The target is a GNAT family N-acetyltransferase from Enterobacteriaceae: MSEFYSRAATVTDMPFIMGEFEDGARKGHFYEEILTSKVGKTFEQQLRLAIKTNEQGQYSGHFIYILLRRSDDKKVGLIWFCAALDPTGVPRLELRAVSVVKELRGKGYGSMLVSNMIA

The starting binder is a nanobody (VHH): QVQLQESGGGLVQAGGSLRLSCTYSGQTDSIIAMGWFRQAPGKERETVATIRFYRGRTQYADAVKGRFTISRDNAKDTVYLEMNSLKPEDTAVYYCASLDVFGGPNSFDNWGQGTQVTVSS

Here is the predicted structure of the unmutated complex.
């Protein structure tokens, strides 16, 4: 049985999600601009709307998944990708971000999460 | 939506200088970077210079390093391209563009109409 599982994000995950993006931004792994009040608020609002849209069974074009530890359901990672068209008009999923919590970094879980979501 | 307006283009002698301006307006709260791009007739559009809004980090194409400077005046919602030591090879339509935090990865999402720069020999 796998030690971890994943599910689609819900709006209740927003504190974890924003914590991971802000930590990544401080470490140079995500857009540092979200650390400013103006860009940060707009980013959070847009991401919340995308997640809420998906919860309602509608298509937002943005997909956020949470990685959880099975033993205690603790959130330990996330992946964000979006739908786009390449220059020839073929649909593609584009990776926007991947993050795992500090105690799991360097163990391949980020790569595993990307592999599981991208066919 | 973000609106971008370029100005400052024109005809200049080789060795001369020009300063391009790009004012941005509209839904600007999510802009994380802006850039100048150029396209000469029969050629692909190429990056000239970019500036990140956080800490003001800049990047330049090799062909313009040391000659061109990108800067931002946040109070005026304007990005500039100061072009010195201009060469005929710099002749192109120059475009301003912005990158949105929620837009596609590494893809400038909004573009101005462009301004012509012509450098005569």
């Amino acid at each position: 049985m796998s030690e971890f599982y994943s599910r689609a994000a819900t709006v209740t995950d927003m504190p974890f999600i924003m914590g991971e993006f802000e930590d990544g931004a401080r470490k140079g792994h995500f857009y540092e601009e979200i650390l400013t009040s103006k860009v940060g608020k707009t980013f959070e609002q847009q991401l919340r709307l995308a997640i809420k849209t998906n919860e309602q069974g509608q298509y937002s074009g943005h997909f956020i998944y949470i990685l959880l530890r099975r033993s205690d359901d603790k959130k330990v990672g996330l992946i964000w990708f979006c739908a786009a068209l390449d220059p020839t008009g073929v649909p593609r999923l584009e990776l926007r971000a991947v993050s795992v919590v500090k105690e799991l970094r360097g163990k391949g879980y980020g790569s595993m999460l990307v592999s599981n979501m991208i066919a | 939506q973000v609106q971008l307006q370029e100005s400052g283009g024109g005809l200049v002698q080789a060795g001369g200088s020009l300063r391009l301006s790009c004012t941005y307006s509209g839904q600007t709260d999510s802009i994380i970077a802006m850039g100048w791009f150029r396209q000469a007739p029969g050629k692909e559009r190429e990056t000239v210079a970019t500036i990140r809004f956080y800490r003001g980090r800049t990047q330049y194409a090799d062909a313009v390093k040391g000659r061109f400077t990108i800067s931002r005046d946040n109070a005026k919602d304007t990005v500039y391209l100061e072009m010195n030591s201009l060469k005929p090879e710099d002749t192109a339509v120059y475009y301003c563009a912005s990158l949105d935090v929620f837009g596609g990865p590494n893809s400038f999402d909004n573009w101005g109409q462009g301004t012509q720069v012509t450098v005569s020999s």

Numbering runs sequentially along each chain and follows no antibody scheme. All structures and binding effects here are computed, not measured, and may be mistaken.

The site is largely helical. At its acidic end, target Glu32 forms salt bridges with Arg55 and Arg57 of the binder's CDR2, and target Glu33 with Arg52, while binder Tyr54 lies alongside. From CDR1, Asp29 pairs with target Lys38, Ser30 meets target Thr42, and Ile32 rests against target Tyr31 and Glu33. CDR3 covers a more hydrophobic stretch around target Val39, Phe43, Leu47 and Trp80, and also reaches target Arg96. Each round edits the parent, meaning the best design so far.

Round 1 is Ile32Ser/Arg52Phe/Tyr54Phe/Arg57Lys, and it comes out far behind in the prediction. In the parent, Ile32 and Tyr54 cover the region around target Glu33, while the two arginines pair with the target's glutamates. The edits remove a positive charge and shrink a hydrophobic side chain, either of which could hurt. The variant cannot be placed reliably on the target, though, and no single edit can be blamed.

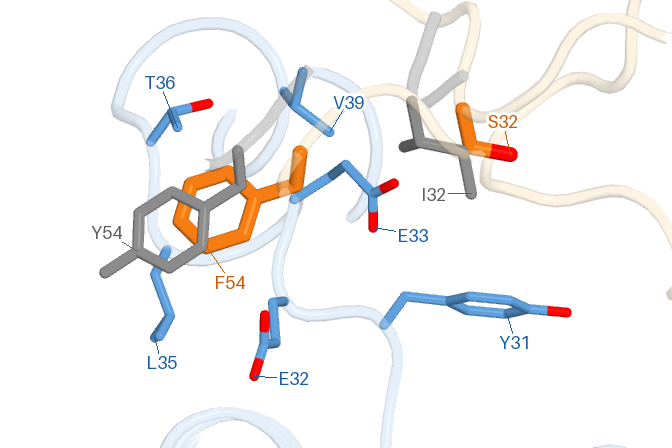
Tyr54Phe and Ile32Ser near target Tyr31, Glu32, Glu33 and Thr36, with old side chains in gray, new ones in orange and target residues in blue. Throughout, dashed lines are the polar contacts of just the one model drawn; the text follows the consensus of the predictions, so the two can differ.

Round 2 tries Arg57Gln, and predicted affinity is essentially unchanged. The salt bridge to target Glu32 gives way to a glancing contact, while binder Arg55 settles more closely against that glutamate. With Arg55 already supplying a countercharge, Arg57 is probably redundant. The parent stays as it is.

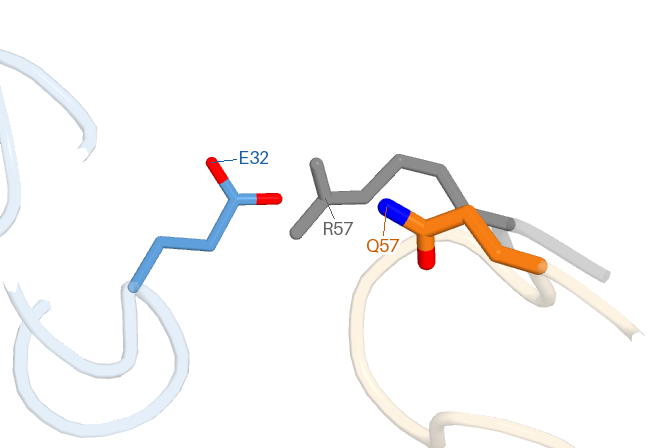
Arg57Gln beside target Glu32.

In round 3, Phe102Ser gives a poorer predicted binder. The parent's phenyl ring sits among target Phe43, Gln46, Leu47, His62 and Trp80, a pocket built from helix and strand. The serine version has no dependable pose, but such a small, polar side chain would presumably leave that pocket unfilled.

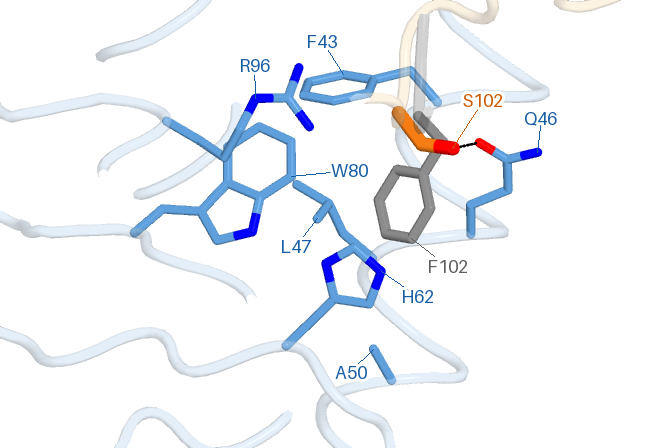
Phe102Ser among target Phe43, Leu47, His62 and Trp80.

Round 4, Val101Pro, is predicted to strengthen binding. Valine touches target Val39 and Phe43; proline keeps both and adds target Tyr31 and Ile34, and binder Ile32 now reaches Val39 too. Proline is compact and nonpolar, and its ring restricts the backbone, so it may hold CDR3 in a shape that fits this surface. This becomes the parent.

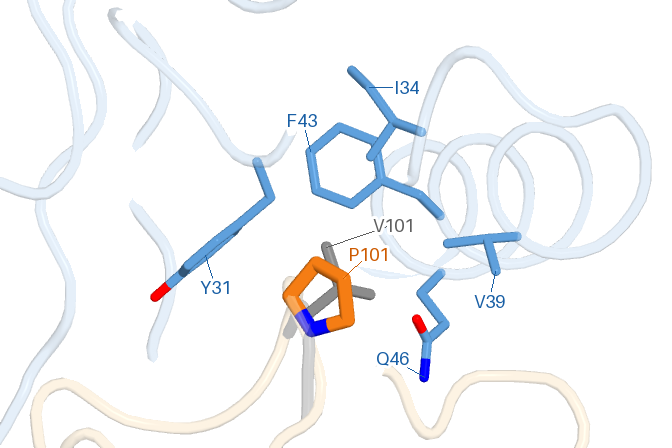
Val101Pro with target Tyr31, Ile34, Val39 and Phe43.

Round 5 repeats Phe102Ser on the new parent, and predicted affinity falls sharply. The ring is again taken from the pocket between target Phe43 and Trp80, and again no trustworthy complex emerges. The neighboring proline apparently cannot make up for it.

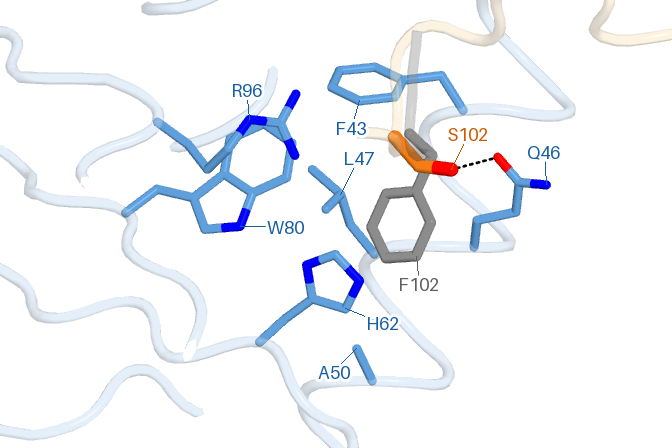
Phe102Ser with target Phe43, Gln46, Leu47 and Trp80.

With Ile32Tyr, round 6 comes out behind in the prediction. Binder Ile32 fits between target Tyr31, Glu33 and Val39. Tyrosine is longer, flatter and tipped with a hydroxyl, so it may not suit that space, although the variant's placement is too uncertain to show a clash.

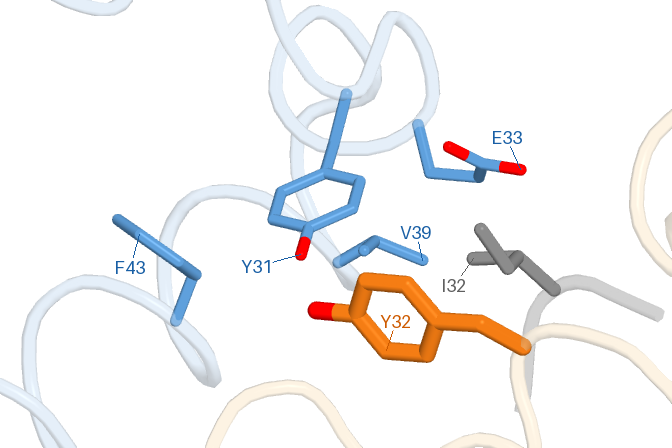
Ile32Tyr near target Tyr31, Glu33 and Val39.

Round 7 makes Asp29Trp, which is predicted to weaken binding. The aspartate lies against target Lys38 and forms a salt bridge with it. Tryptophan replaces that charge with a large neutral ring. Either the lost pairing or the bulk could be responsible, and there is no reliable pose to tell them apart.

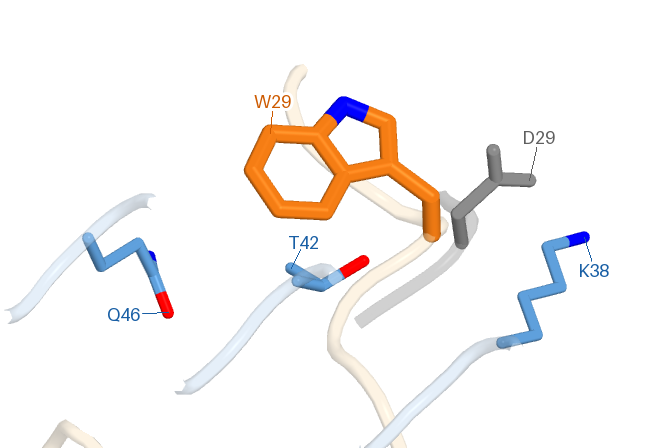
Asp29Trp near target Lys38, Thr42 and Gln46.

Round 8 brings Tyr54Leu, and predicted affinity rises. Leucine still leans on target Glu32 and Glu33 but gives up tyrosine's contact with Thr36. Over in CDR3, Leu99 gains contact with target Tyr31, and Pro105 gains a backbone hydrogen bond to it. The smaller side chain may let the whole nanobody seat differently, with the benefit appearing in another loop. Leu54 joins Pro101 in the parent.

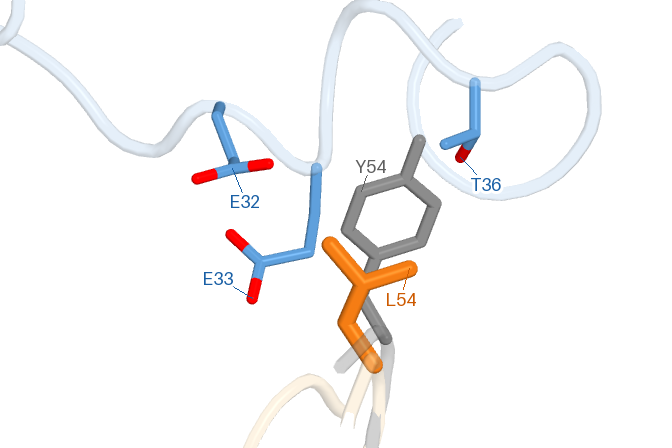
Tyr54Leu beside target Glu32, Glu33 and Thr36.

Round 9 combines Ser30Arg/Phe102Tyr/Asn106Gly/Asp109Leu and is a much poorer predicted binder. In the parent, Ser30 rests on target Thr42 and Phe102 fills the pocket, while Asn106 and Asp109 only graze target Tyr31 and Arg96, respectively. A long arginine might crowd the helix, or the tyrosine hydroxyl might be costly to bury. With the edits bundled and no credible pose, both remain guesses.

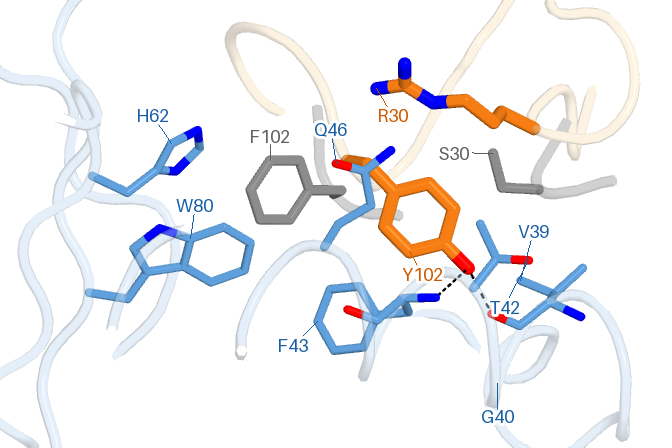
Phe102Tyr and Ser30Arg with target Thr42, Phe43, His62 and Trp80.

Phe102Met, in round 10, comes out about level in the prediction. Methionine meets the same target residues as the ring does, namely Phe43, Gln46, Leu47, His62 and Trp80, though binder Pro105 loses its backbone hydrogen bond to target Tyr31. The pocket seems to accept a long, flexible hydrophobic chain in place of an aromatic one. The parent keeps Phe102.

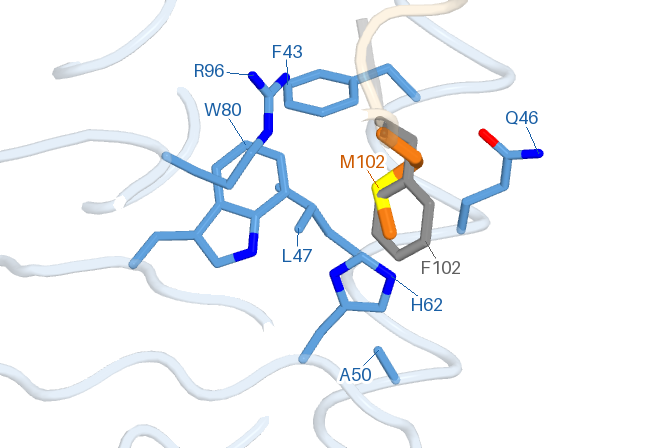
Phe102Met among target Phe43, Leu47, His62 and Trp80.

Round 11, Arg52Lys/Arg55Asp/Phe102Gly/Ser107Phe, is predicted to weaken binding greatly. The parent's Arg52 and Arg55 pair with target Glu33 and Glu32, whereas Ser107 has no lasting contact. The edits put a negative charge where Glu32 had a positive partner and remove the pocket side chain entirely. Both are plausible causes, but neither is isolated, and the new complex is too uncertain to read.

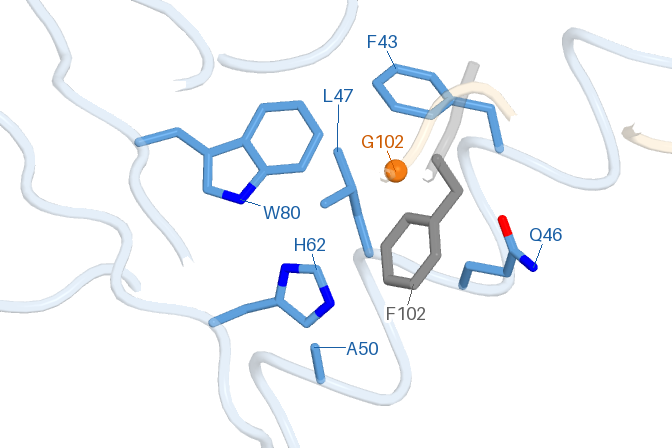
Phe102Gly with target Phe43, Leu47, His62 and Trp80.

In round 12, Pro101Tyr lands far behind in the prediction. In this parent, the proline nestles among target Phe30, Tyr31, Ile34, Val39 and Phe43. Tyrosine frees the backbone and probably needs more room than is available where valine and proline both fit. No convincing pose is found for it.

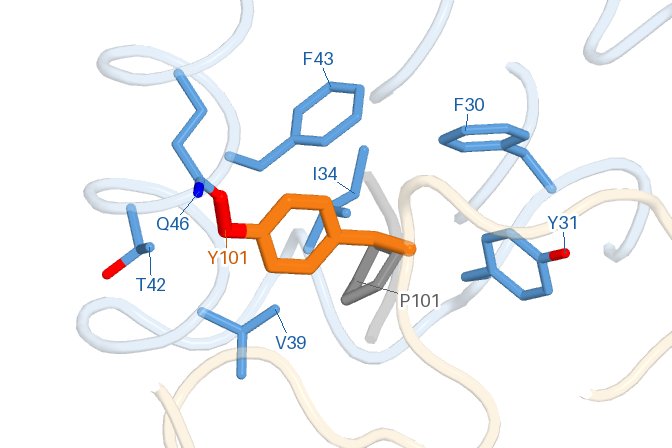
Pro101Tyr among target Phe30, Tyr31, Ile34, Val39 and Phe43.

Round 13 tests Phe102Leu, and predicted affinity falls. Leucine touches the same pocket residues as phenylalanine, so those contacts alone do not explain the drop. Nearby, binder Pro101 gains a backbone hydrogen bond to target Arg96 but leaves target Phe30, and binder Gly104 and Pro105 lose their backbone hydrogen bonds to target Tyr31. Perhaps the shorter, branched leucine displaces the loop more than methionine does.

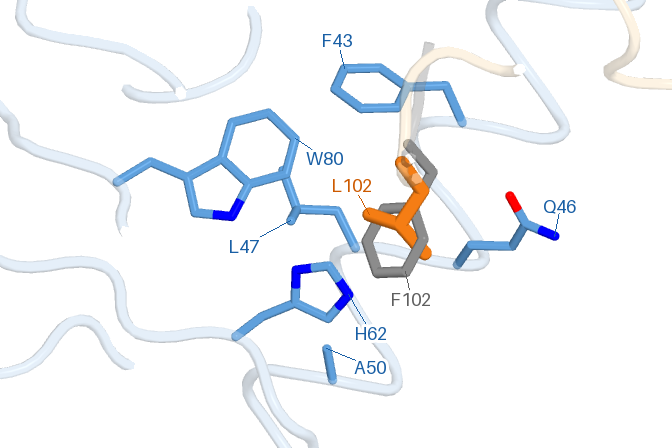
Phe102Leu among target Phe43, Leu47, His62 and Trp80.

Round 14 applies Ile32Leu/Asp100His/Gly103Thr, giving a far poorer predicted binder. Leu32 keeps target Tyr31 and Glu33 but loses Val39, His100 drops a faint contact with target Gln46, and Thr103 retains the backbone hydrogen bond to target Arg96. Binder Leu99 also comes off Tyr31, and Pro101 off target Phe30 and Ile34. Looser hydrophobic packing may account for the result, though it cannot be traced to one edit.

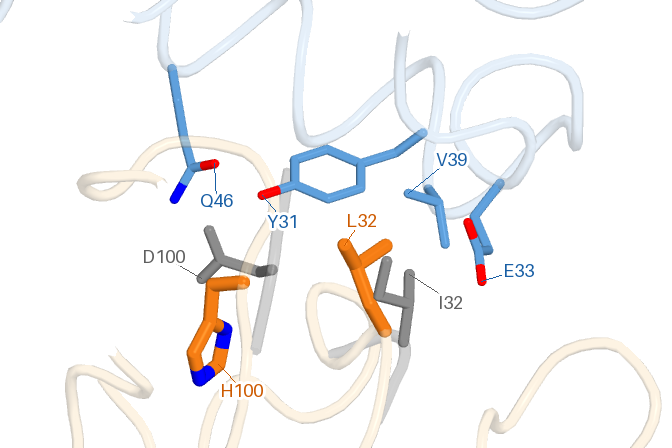
Ile32Leu and Asp100His with target Tyr31, Glu33, Val39 and Gln46.

Round 15 applies Thr28Ile/Met34Val/Asp100Thr/Gly103Asn and comes out ahead in the prediction. Binder positions 28 and 34 make no consistent contact before or after. Position 100 trades a light touch on target Gln46 for one on Tyr31, Asn103 keeps the backbone hydrogen bond to target Arg96, and binder Pro105 loses its bond to Tyr31. These contacts do not explain the gain, which might come from loop shape or the nanobody's internal packing. All four edits carry forward.

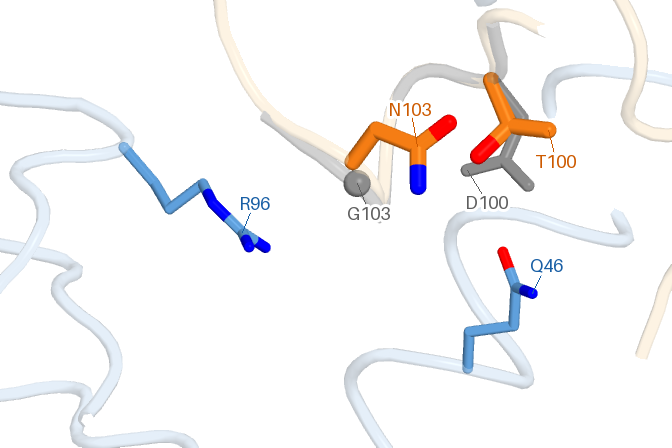
Gly103Asn and Asp100Thr near target Gln46 and Arg96.

Gly104Pro, in round 16, leaves predicted affinity about where it is. Glycine's backbone hydrogen bond to target Tyr31 disappears, as does that of binder Asn106, and the proline only brushes target Cys82 and Arg96. Binder Pro101 gains a backbone hydrogen bond to Arg96, which may offset the losses. The edit is not kept.

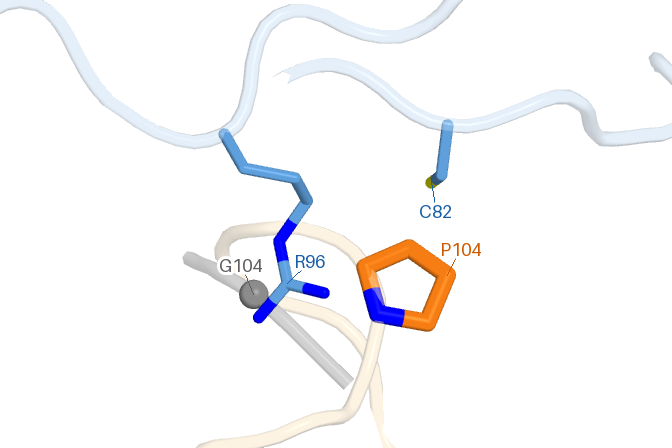
Gly104Pro near target Cys82 and Arg96.

Round 17 is Thr100Gly/Phe102Met/Asn106Gly, a better predicted binder. Met102 holds the same pocket, without the backbone hydrogen bond that Phe102 makes to target Arg96 in this parent. Gly100 still skims target Tyr31, and position 106 loses its backbone hydrogen bond to Tyr31 while binder Asn103 gains one. Binder Pro101 lets go of target Phe30, Tyr31 and Ile34, so the gain does not appear to come from broader contact. Since methionine alone is neutral on an earlier parent, the glycines may help by relaxing the loop, but nothing isolates their effect. This becomes the parent.

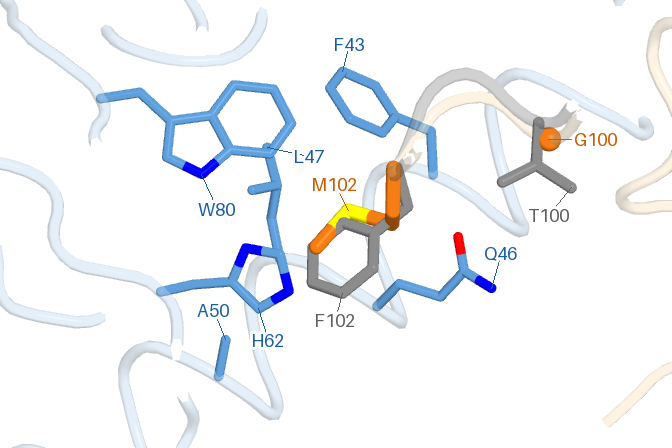
Phe102Met and Thr100Gly with target Phe43, Gln46, Leu47, His62 and Trp80.

Round 18 makes Asp109Ser, with no appreciable change in predicted binding. Neither side chain stays in contact with the target in this background, which is probably why removing the charge matters so little. The parent is retained.

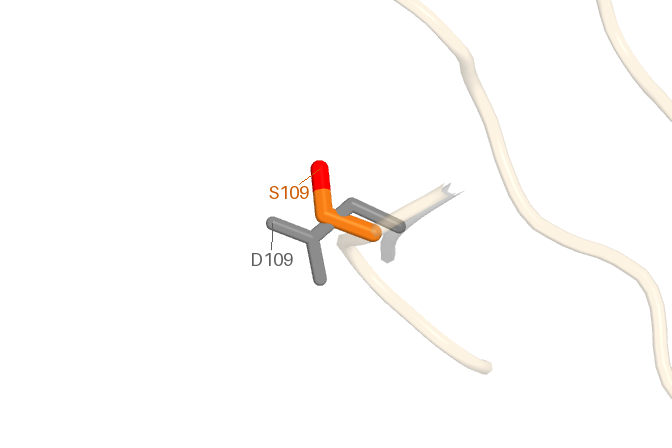
Asp109Ser, with no target residue close enough to be drawn.

The best design overall is the one from round 17, which is far ahead of the start in the prediction and has a confidently modelled interface. Relative to the start, it carries Thr28Ile/Met34Val/Tyr54Leu/Asp100Gly/Val101Pro/Phe102Met/Gly103Asn/Asn106Gly.

Its sequence is: QVQLQESGGGLVQAGGSLRLSCTYSGQIDSIIAVGWFRQAPGKERETVATIRFLRGRTQYADAVKGRFTISRDNAKDTVYLEMNSLKPEDTAVYYCASLGPMNGPGSFDNWGQGTQVTVSS

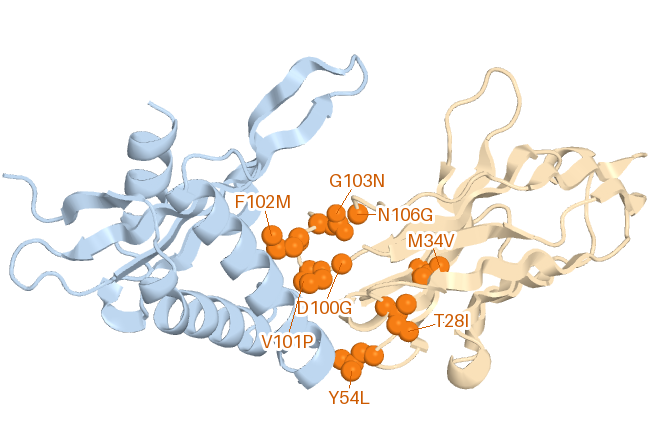
The whole final complex, with the target in pale blue, the binder in pale orange and side chains that differ from the start as orange spheres.

Against this target, the predictions favor a CDR3 with a compact proline at 101, against target Val39 and Phe43, and phenylalanine or methionine at 102, in the pocket lined by target Phe43, Leu47, His62 and Trp80. Around them, binder Leu99 rests on target Tyr31, and positions 101, 103 and 104 share the backbone hydrogen bonds to target Tyr31 and Arg96. In CDR1, they favor isoleucine at 32 and aspartate at 29, the latter beside target Lys38. In CDR2, they favor leucine at 54. Arg52 and Arg55 keep their salt bridges to the target's glutamates, though neither is tested alone, while the charges at binder 57 and 109 look dispensable.

The edits predicted to cost affinity on their own are serine or leucine at 102, tyrosine at 101 or 32, and tryptophan at 29. Removing or reversing the positive charge at 52 or 55 also looks risky, with only combined edits as evidence. Overall, the predictions favor hydrophobic side chains matched in size and shape to each spot, with positive charge kept opposite the target's acidic end.